# Mutating a minibinder against TusB

The target is the bacterial sulfurtransferase complex subunit TusB: MLHTVNKSPFIFKNFESCARVAKAEDPIMLYEDGVYAAMKGTAVEALMKEMIAKHPVFAIRADVKARGIVEKILEGVKLCDYDCFVDLVTQHKIYAWASGFLVGLPNMLWFAVRPVFPPP

The starting binder is a helical miniprotein of 80 residues: SLKKLIKKLAKKKTPKSTKALKKILKNLMEEYFREARIYREIRQKPDFSEEDRKRAEEIMKKLSEIGNHMHLLIEILNKR

Predicted complex (target, then binder):
């Protein structure tokens, strides 16, 4: 199972929920604001270190760079470009932790649920 | 038509067709996240205008179309 998290841990519980449900060795992909879960000094740092010990944890390099946090990413998090992301989504069933709501659709969840940004 | 190209490549179950499908998926994924970032930036403007609303709606339609193509590609590639 590939777990994808795109919501900031500062506002949403999506990463914490993912951490409770993910089985050992399940890969974790952080993208968009979800990359903040991999940052040093957050309230979820201890939890993320536990996840890194049990899971392959990836963060999209472009999202990390766009937020200016490249140097603040925890050791053990793997920076992933879109070639890497394509390989992961084609090799695993996807569980997307989008919108604070569990979406159990296999393989293409954030695309099928519409864009993950709420309207105003 | 991108959908016709995807379905044509899907009938071929060769390493070459798999590579082509993955390249299409990569390009769509890049476009999806680029457009999604623009949408987020528009939604976060302090002076969100009617013009901004119309632009955001157009991007939402584009994201839905890209998402449908990516869903099809992922379904095909997972079966290989």
């Amino acid at each position: 199972m590939l777990h994808t998290v795109n919501k900031s841990p500062f506002i949403f519980k999506n990463f914490e929920s993912c951490a409770r449900v993910a089985k050992a060795e399940d890969p974790i992909m952080l993208y968009e604001d979800g990359v903040y879960a991999a940052m040093k000094g957050t309230a979820v740092e201890a939890l993320m270190k536990e996840m890194i010990a049990k899971h392959p944890v990836f963060a999209i390099r472009a999202d990390v760079k766009a937020r200016g946090i490249v140097e603040k990413i925890l050791e053990g998090v793997k920076l992933c470009d879109y070639d890497c992301f394509v390989d992961l989504v084609t090799q695993h069933k996807i569980y997307a932790w989008a919108s604070g709501f569990l979406v159990g659709l296999p393989n293409m969840l954030w695309f099928a649920v519409r864009p993950v940004f709420p309207p105003p | 038509s991108l959908k016709k190209l995807i379905k044509k490549l899907a009938k071929k179950k060769t390493p070459k067709s798999t590579k082509a499908l993955k390249k299409i998926l990569k390009n769509l994924m890049e476009e999806y996240f680029r457009e999604a970032r623009i949408y987020r930036e528009i939604r976060q403007k302090p002076d969100f205008s009617e013009e901004d609303r119309k632009r955001a709606e157009e991007i939402m339609k584009k994201l839905s179309e890209i998402g449908n193509h990516m869903h099809l590609l992922i379904e095909i590639l997972n079966k290989r």

The site on TusB includes a helical stretch from Y82 to T90, the aromatic pair W110 and F111, and a proline-rich tail from R114 to P120. Target Y31, E32, D63, A66 and R67 also line it. The binder approaches with helices 2 and 3.

All structures and outcomes here come from computation, and none from experiment. Each design is made from the best one so far, the incumbent, and compared with it.

## 1. R40D

What does reversing a charge on helix 2 do?

R40D is superior by the score and becomes the incumbent. The arginine sits near another positive side chain, target R67, whereas the aspartate forms a salt bridge with target R114. Binder Y39 and R43 also gain contacts with the target's tail, although binder I74 loses its packing against target F111. Trading repulsion for attraction probably helps secure the tail.

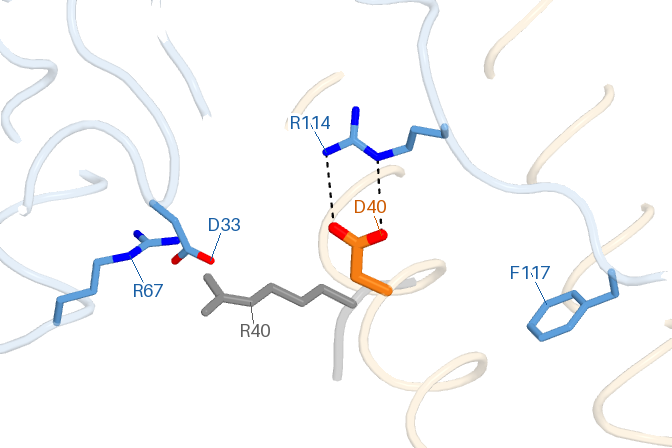
R40D, with the old side chain in gray, the new one in orange, and target D33, R67, R114 and F117 in blue. Each close-up shows one of several predicted models, with close polar atoms joined by dashes; the text follows the consensus of the predictions, so the two can differ.

## 2. K26F

How does an aromatic ring fare in place of this helix 2 lysine?

By the score, K26F is far inferior. The lysine lies against target D83 and forms a salt bridge with it, while the mutant cannot be placed reliably on the target. Phenylalanine both removes the charge and adds rigid bulk, and this design alone cannot separate the two effects.

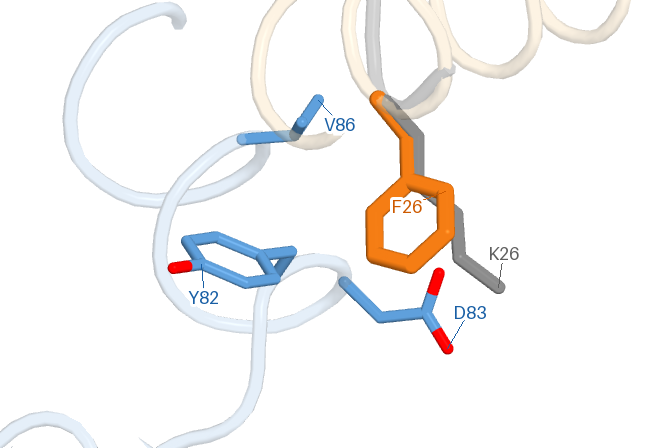
K26F laid onto the incumbent's pose, beside target Y82, D83 and V86.

## 3. F33Y

What follows from adding a hydroxyl to this ring on helix 2?

F33Y scores as far inferior. Phenylalanine nestles among target Y31, E32, Y82, F85 and W110. Tyrosine keeps target Y82 but otherwise meets A62, D63 and M108, hydrogen bonding to D63. The binder shifts, losing the salt bridge from its K22 to target D87 and the hydrogen bond from its Y32 to the backbone of target F111. Satisfying the hydroxyl seems to displace the wider interface.

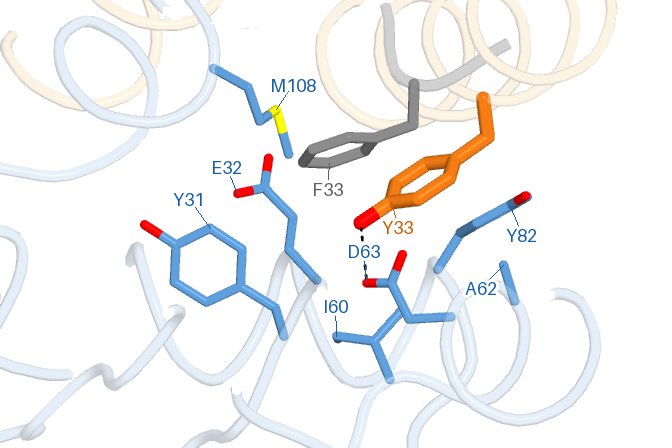
F33Y among target residues including Y31, A62, D63, Y82 and M108.

## 4. K26A/R55K

What if a helix 2 lysine shrinks to alanine while a helix 3 arginine becomes lysine?

The pair is superior by the score, and both mutations carry forward. Binder A26 gives up the salt bridge but fits against target Y82 and D83, while position 55 has no lasting contact in either form. Among other adjustments, binder F33 exchanges target F85 for F111, and binder F48 reaches target P118.

Neither mutation is tested alone, so the credit is unassigned. Still, the lysine's salt bridge appears dispensable, suggesting that bulk is the trouble with K26F.

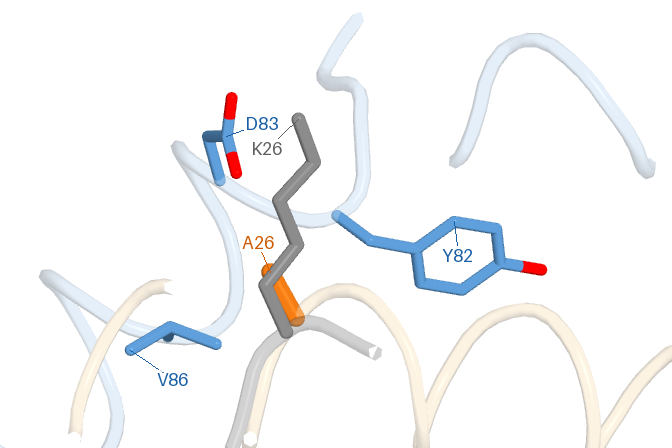
K26A beside target Y82, D83 and V86.

## 5. L25K

How does a charge fare in place of this helix 2 leucine?

The score rates L25K far inferior. Leucine rests against target V86, and with lysine the model finds no dependable arrangement. A valine offers nothing to compensate a partly buried charge, which is a likely cause.

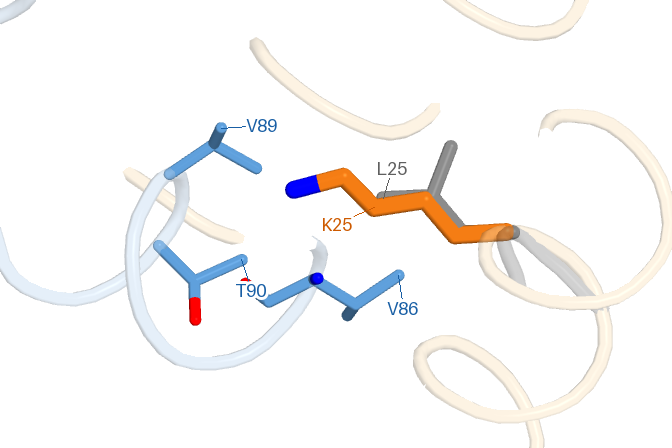
L25K overlaid on the incumbent's pose, near target V86, V89 and T90.

## 6. M29E/L77Y

What comes of an acid on helix 2 together with a tyrosine on helix 3?

This design is far inferior by the score. In the incumbent, M29 spans target Y82, F85, V86, V89 and W110, and binder L77 touches target T90. The mutant's placement is uncertain. Glutamate would be costly to bury in such a hydrophobic patch, but L77Y may also contribute.

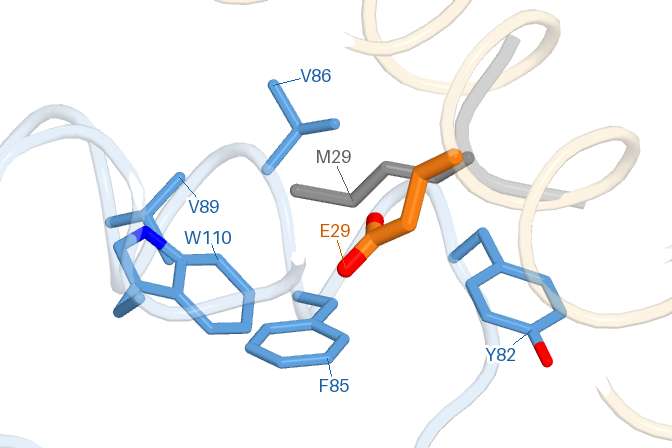
M29E laid onto the incumbent's pose, among target Y82, F85, V86, V89 and W110.

## 7. L25I

Does it matter where the side chain at binder position 25 branches?

It does: L25I is far inferior by the score. Isoleucine still meets target V86, and binder F33 regains target F85. However, binder M29 loses target V89 and W110, and binder F48 loses target P118. Branching next to the backbone may disturb the surrounding fit. Together with L25K, this suggests that shape matters here as well as hydrophobicity.

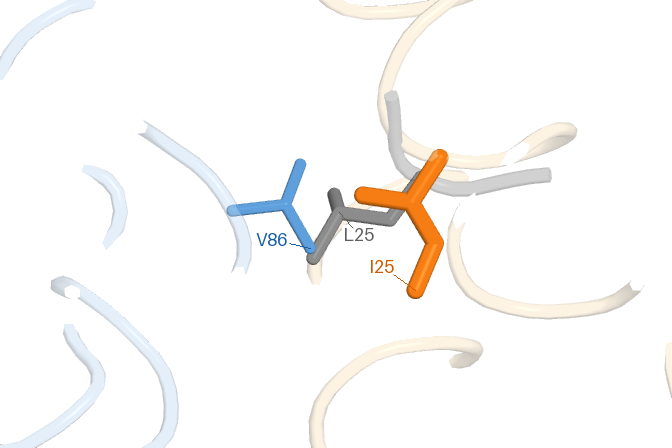
L25I beside target V86.

## 8. Y39L

What happens when leucine replaces this helix 2 tyrosine?

Y39L comes out far inferior on the score. Tyrosine hydrogen bonds to the backbone of target P115, which a leucine side chain cannot do, and no trustworthy complex emerges for the mutant. That bond plausibly helps hold the target's tail against the binder.

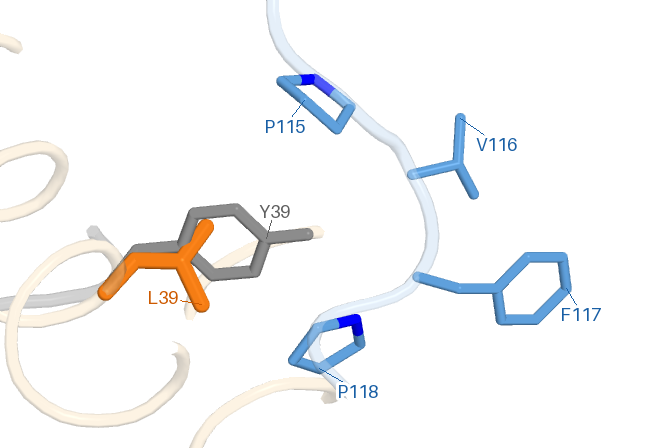
Y39L superimposed on the incumbent's pose, with target P115, V116, F117 and P118.

## 9. M29R

How does a long, positive side chain fare at binder position 29?

By the score, M29R is far inferior. Methionine's broad contact with the patch around target F85 and W110 gives way to an unresolved binding mode. Here the mutation stands alone, and its agreement with the design containing M29E suggests that the patch disfavors either charge.

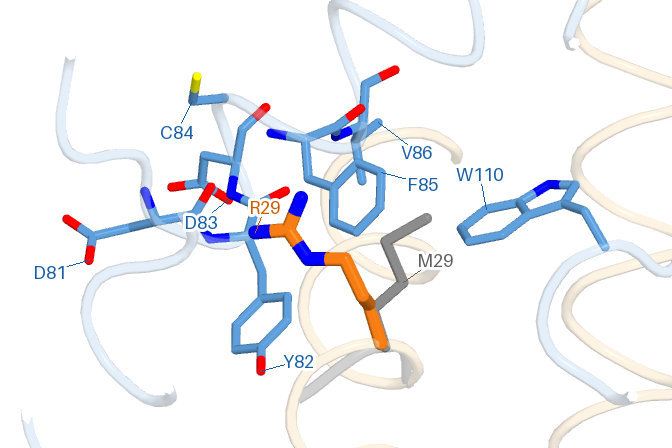
M29R laid onto the incumbent's pose, near target residues including Y82, F85, V86 and W110.

## 10. G67S/I74K

What is the effect of two polar substitutions on helix 3?

The result is far inferior by the score. Binder G67 only grazes target F111, and binder I74 lightly brushes target W110 and F111, yet the mutant cannot be positioned with confidence. Such faint contacts explain little. Crowding by serine or a charge beside the aromatic rings could be responsible.

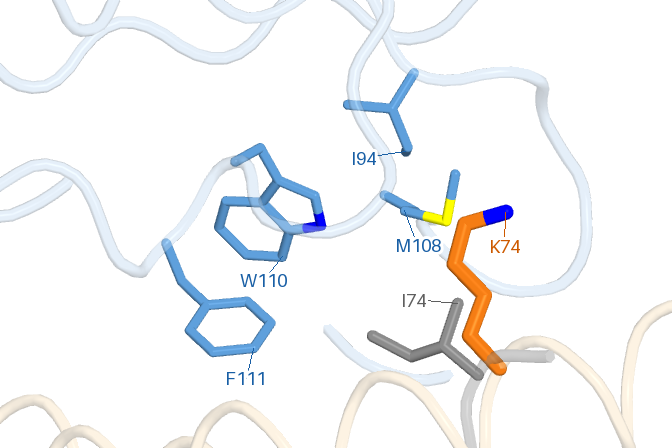
I74K overlaid on the incumbent's pose, with target I94, M108, W110 and F111.

## 11. R37K

What does exchanging one positive residue for another on helix 2 do?

R37K is inferior by the score. Arginine lies against target A66, whereas lysine hardly reaches it. Since the charge is unchanged, arginine's greater length and flat guanidinium group probably make the difference.

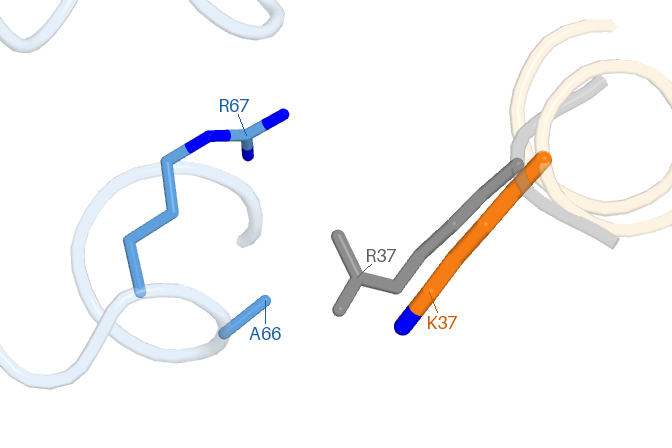
R37K beside target A66 and R67.

## 12. Y32M/R43Y

What if helix 2 gives up one tyrosine and acquires another?

The score places this pair far below the incumbent. Binder Y32 contacts target F111 and hydrogen bonds to its backbone, while binder R43 lies along target P115 and F117. The mutant has no reliable placement. Methionine cannot replace the hydroxyl's bond, and a rigid ring may suit the tail poorly, but the effects cannot be separated.

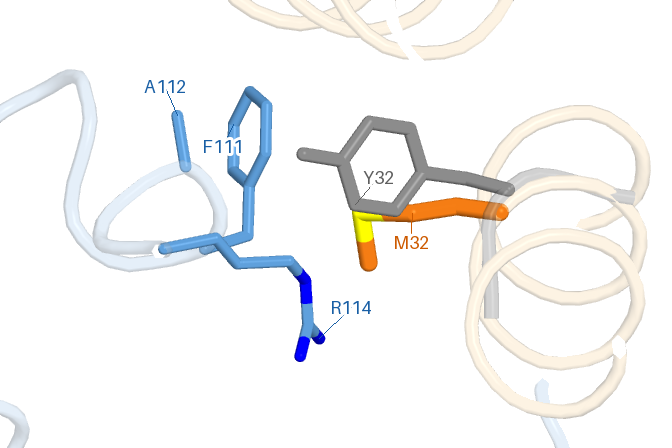
Y32M superimposed on the incumbent's pose, near target F111, A112 and R114.

## 13. K23M

How does an uncharged chain of similar size compare with this helix 2 lysine?

K23M scores as inferior. In the incumbent, K23 forms a salt bridge with target D83, whereas methionine makes no persistent contact. The lysine may be useful because it pairs with the acid that binder K26 originally engages.

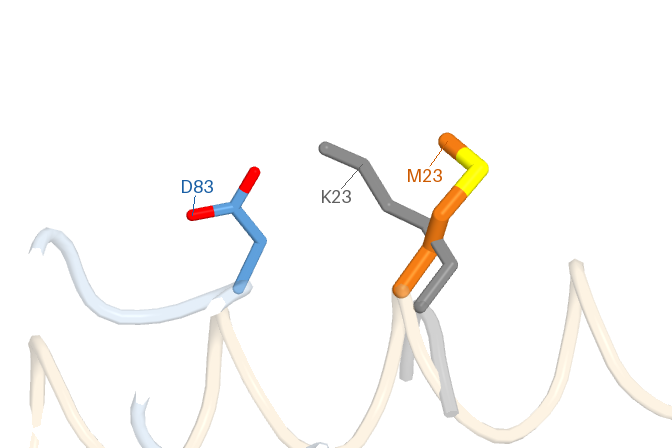
K23M near target D83.

## 14. K22Q/F33H

What follows from placing glutamine and histidine on helix 2?

This combination is far inferior by the score. Binder K22 touches target V86 and pairs with target D87, while binder F33 sits among target Y31, E32, Y82, W110 and F111. After mutation, the modelled complex is uncertain. Glutamine cannot form the salt bridge, and histidine brings polarity into a largely aromatic pocket, so either could be responsible.

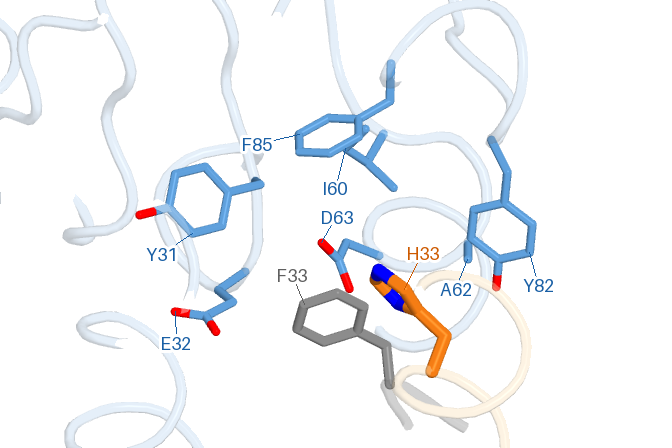
F33H laid onto the incumbent's pose, with target residues including Y31, E32, Y82 and F85.

## 15. R53Y

How does tyrosine fare in place of this helix 3 arginine?

R53Y is superior by the score and joins the incumbent. Arginine has no consistent partner on the target, but tyrosine meets target F117 and P120. Binder I42 also gains target F117 and binder I74 gains target M108, while binder F48 loses target P118. Aromatic rings fit well against phenylalanine and proline, which likely explains the gain.

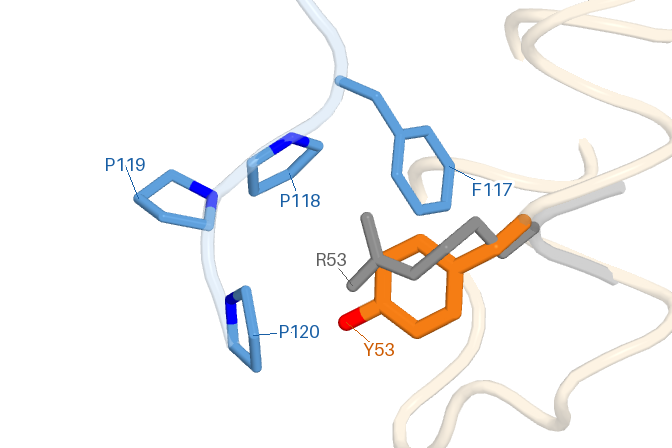
R53Y with target F117, P118, P119 and P120.

## 16. A56I/E57N

What comes of enlarging one helix 3 residue and neutralizing its neighbor?

The score finds this design superior, and both mutations are kept. Binder position 56 touches target F117 before and after, while position 57 makes no steady contact. Binder R43 gains a hydrogen bond to the backbone of target V116 and contact with target P119, and binder F48 recovers target P118. Isoleucine may fill the space beside target F117 more fully, though E57N could contribute indirectly.

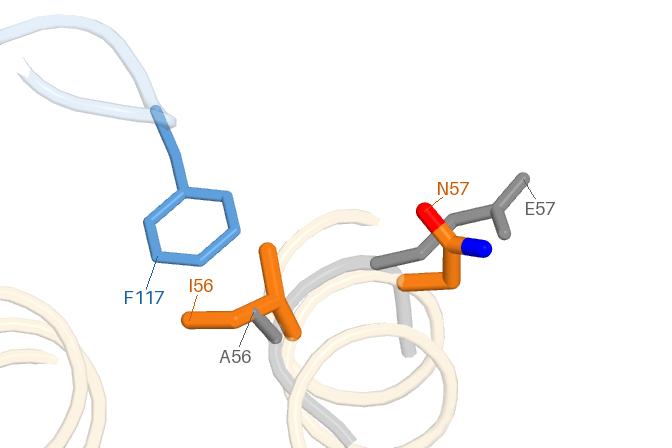
A56I/E57N with target F117.

## 17. I56K/L77F

What happens with a lysine and a phenylalanine toward opposite ends of helix 3?

By the score, the pair is far inferior. Binder K56 loses touch with target F117, while binder F77 keeps leucine's contact with target T90. The binder shifts: its F33 gains target F85, but its Y39 loses target R114 and the hydrogen bonds to the backbone of target P115 and F117. The losses along the tail point toward the lysine, although L77F is not ruled out.

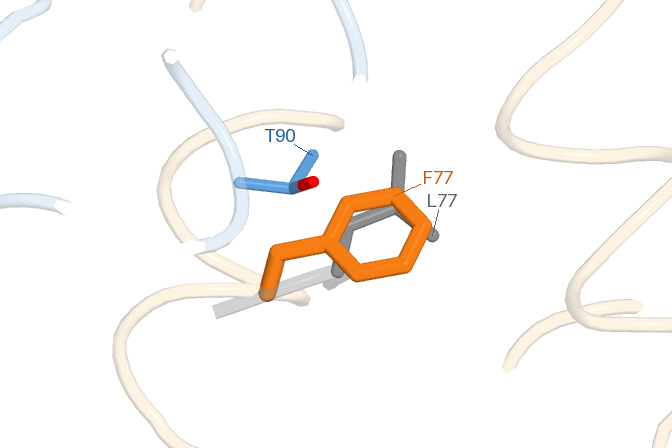
L77F beside target T90.

## The resulting binder

The best overall is design 16, which carries K26A/R40D/R53Y/R55K/A56I/E57N. It is far superior to the start by the score, and its interface is predicted with confidence.

Its sequence is: SLKKLIKKLAKKKTPKSTKALKKILANLMEEYFREARIYDEIRQKPDFSEEDYKKINEIMKKLSEIGNHMHLLIEILNKR

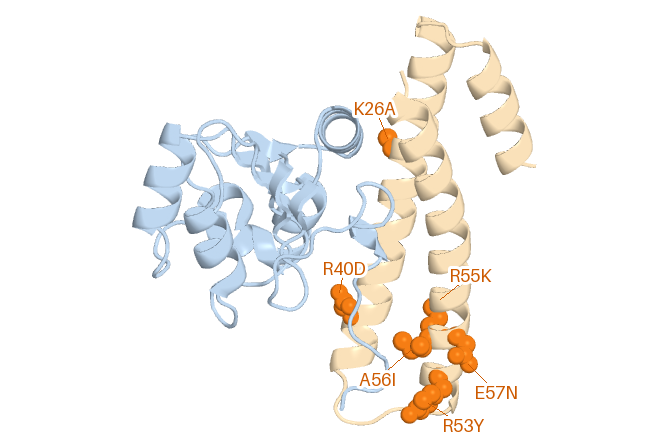
The whole final complex, with the target in pale blue, the binder in pale orange, and side chains that differ from the start as orange spheres.

## What TusB wants from a binder

The predictions favor a closely fitted hydrophobic center on binder helix 2: leucine at 25 against target V86, methionine at 29 across the patch around target F85 and W110, and phenylalanine at 33 among the target's aromatic rings. Alanine is accommodated at binder position 26. Binder Y32 and Y39 add hydrogen bonds to the target backbone.

Around that center, the predictions favor complementary charges. Aspartate at binder position 40 pairs with target R114, and binder K22 with target D87. Lysine is preferred to methionine at binder position 23, near target D83. Arginine is preferred to lysine at binder position 37, where it reaches target A66 and, in the final complex, D63.

Along the target's tail, they favor enclosing F117 with aromatic and aliphatic side chains, here binder Y39, I42, F48, Y53 and I56, while binder R43 bonds to the tail's backbone.

The changes predicted to harm binding most clearly are a charge at binder position 25 or 29, branching near the backbone at 25, a bulky ring at 26, a hydroxyl on the ring at 33, and leucine at 39. Lysine at 56 or 74 and aromatic rings at 43 or 77 also warrant caution, though each is tested only alongside another mutation.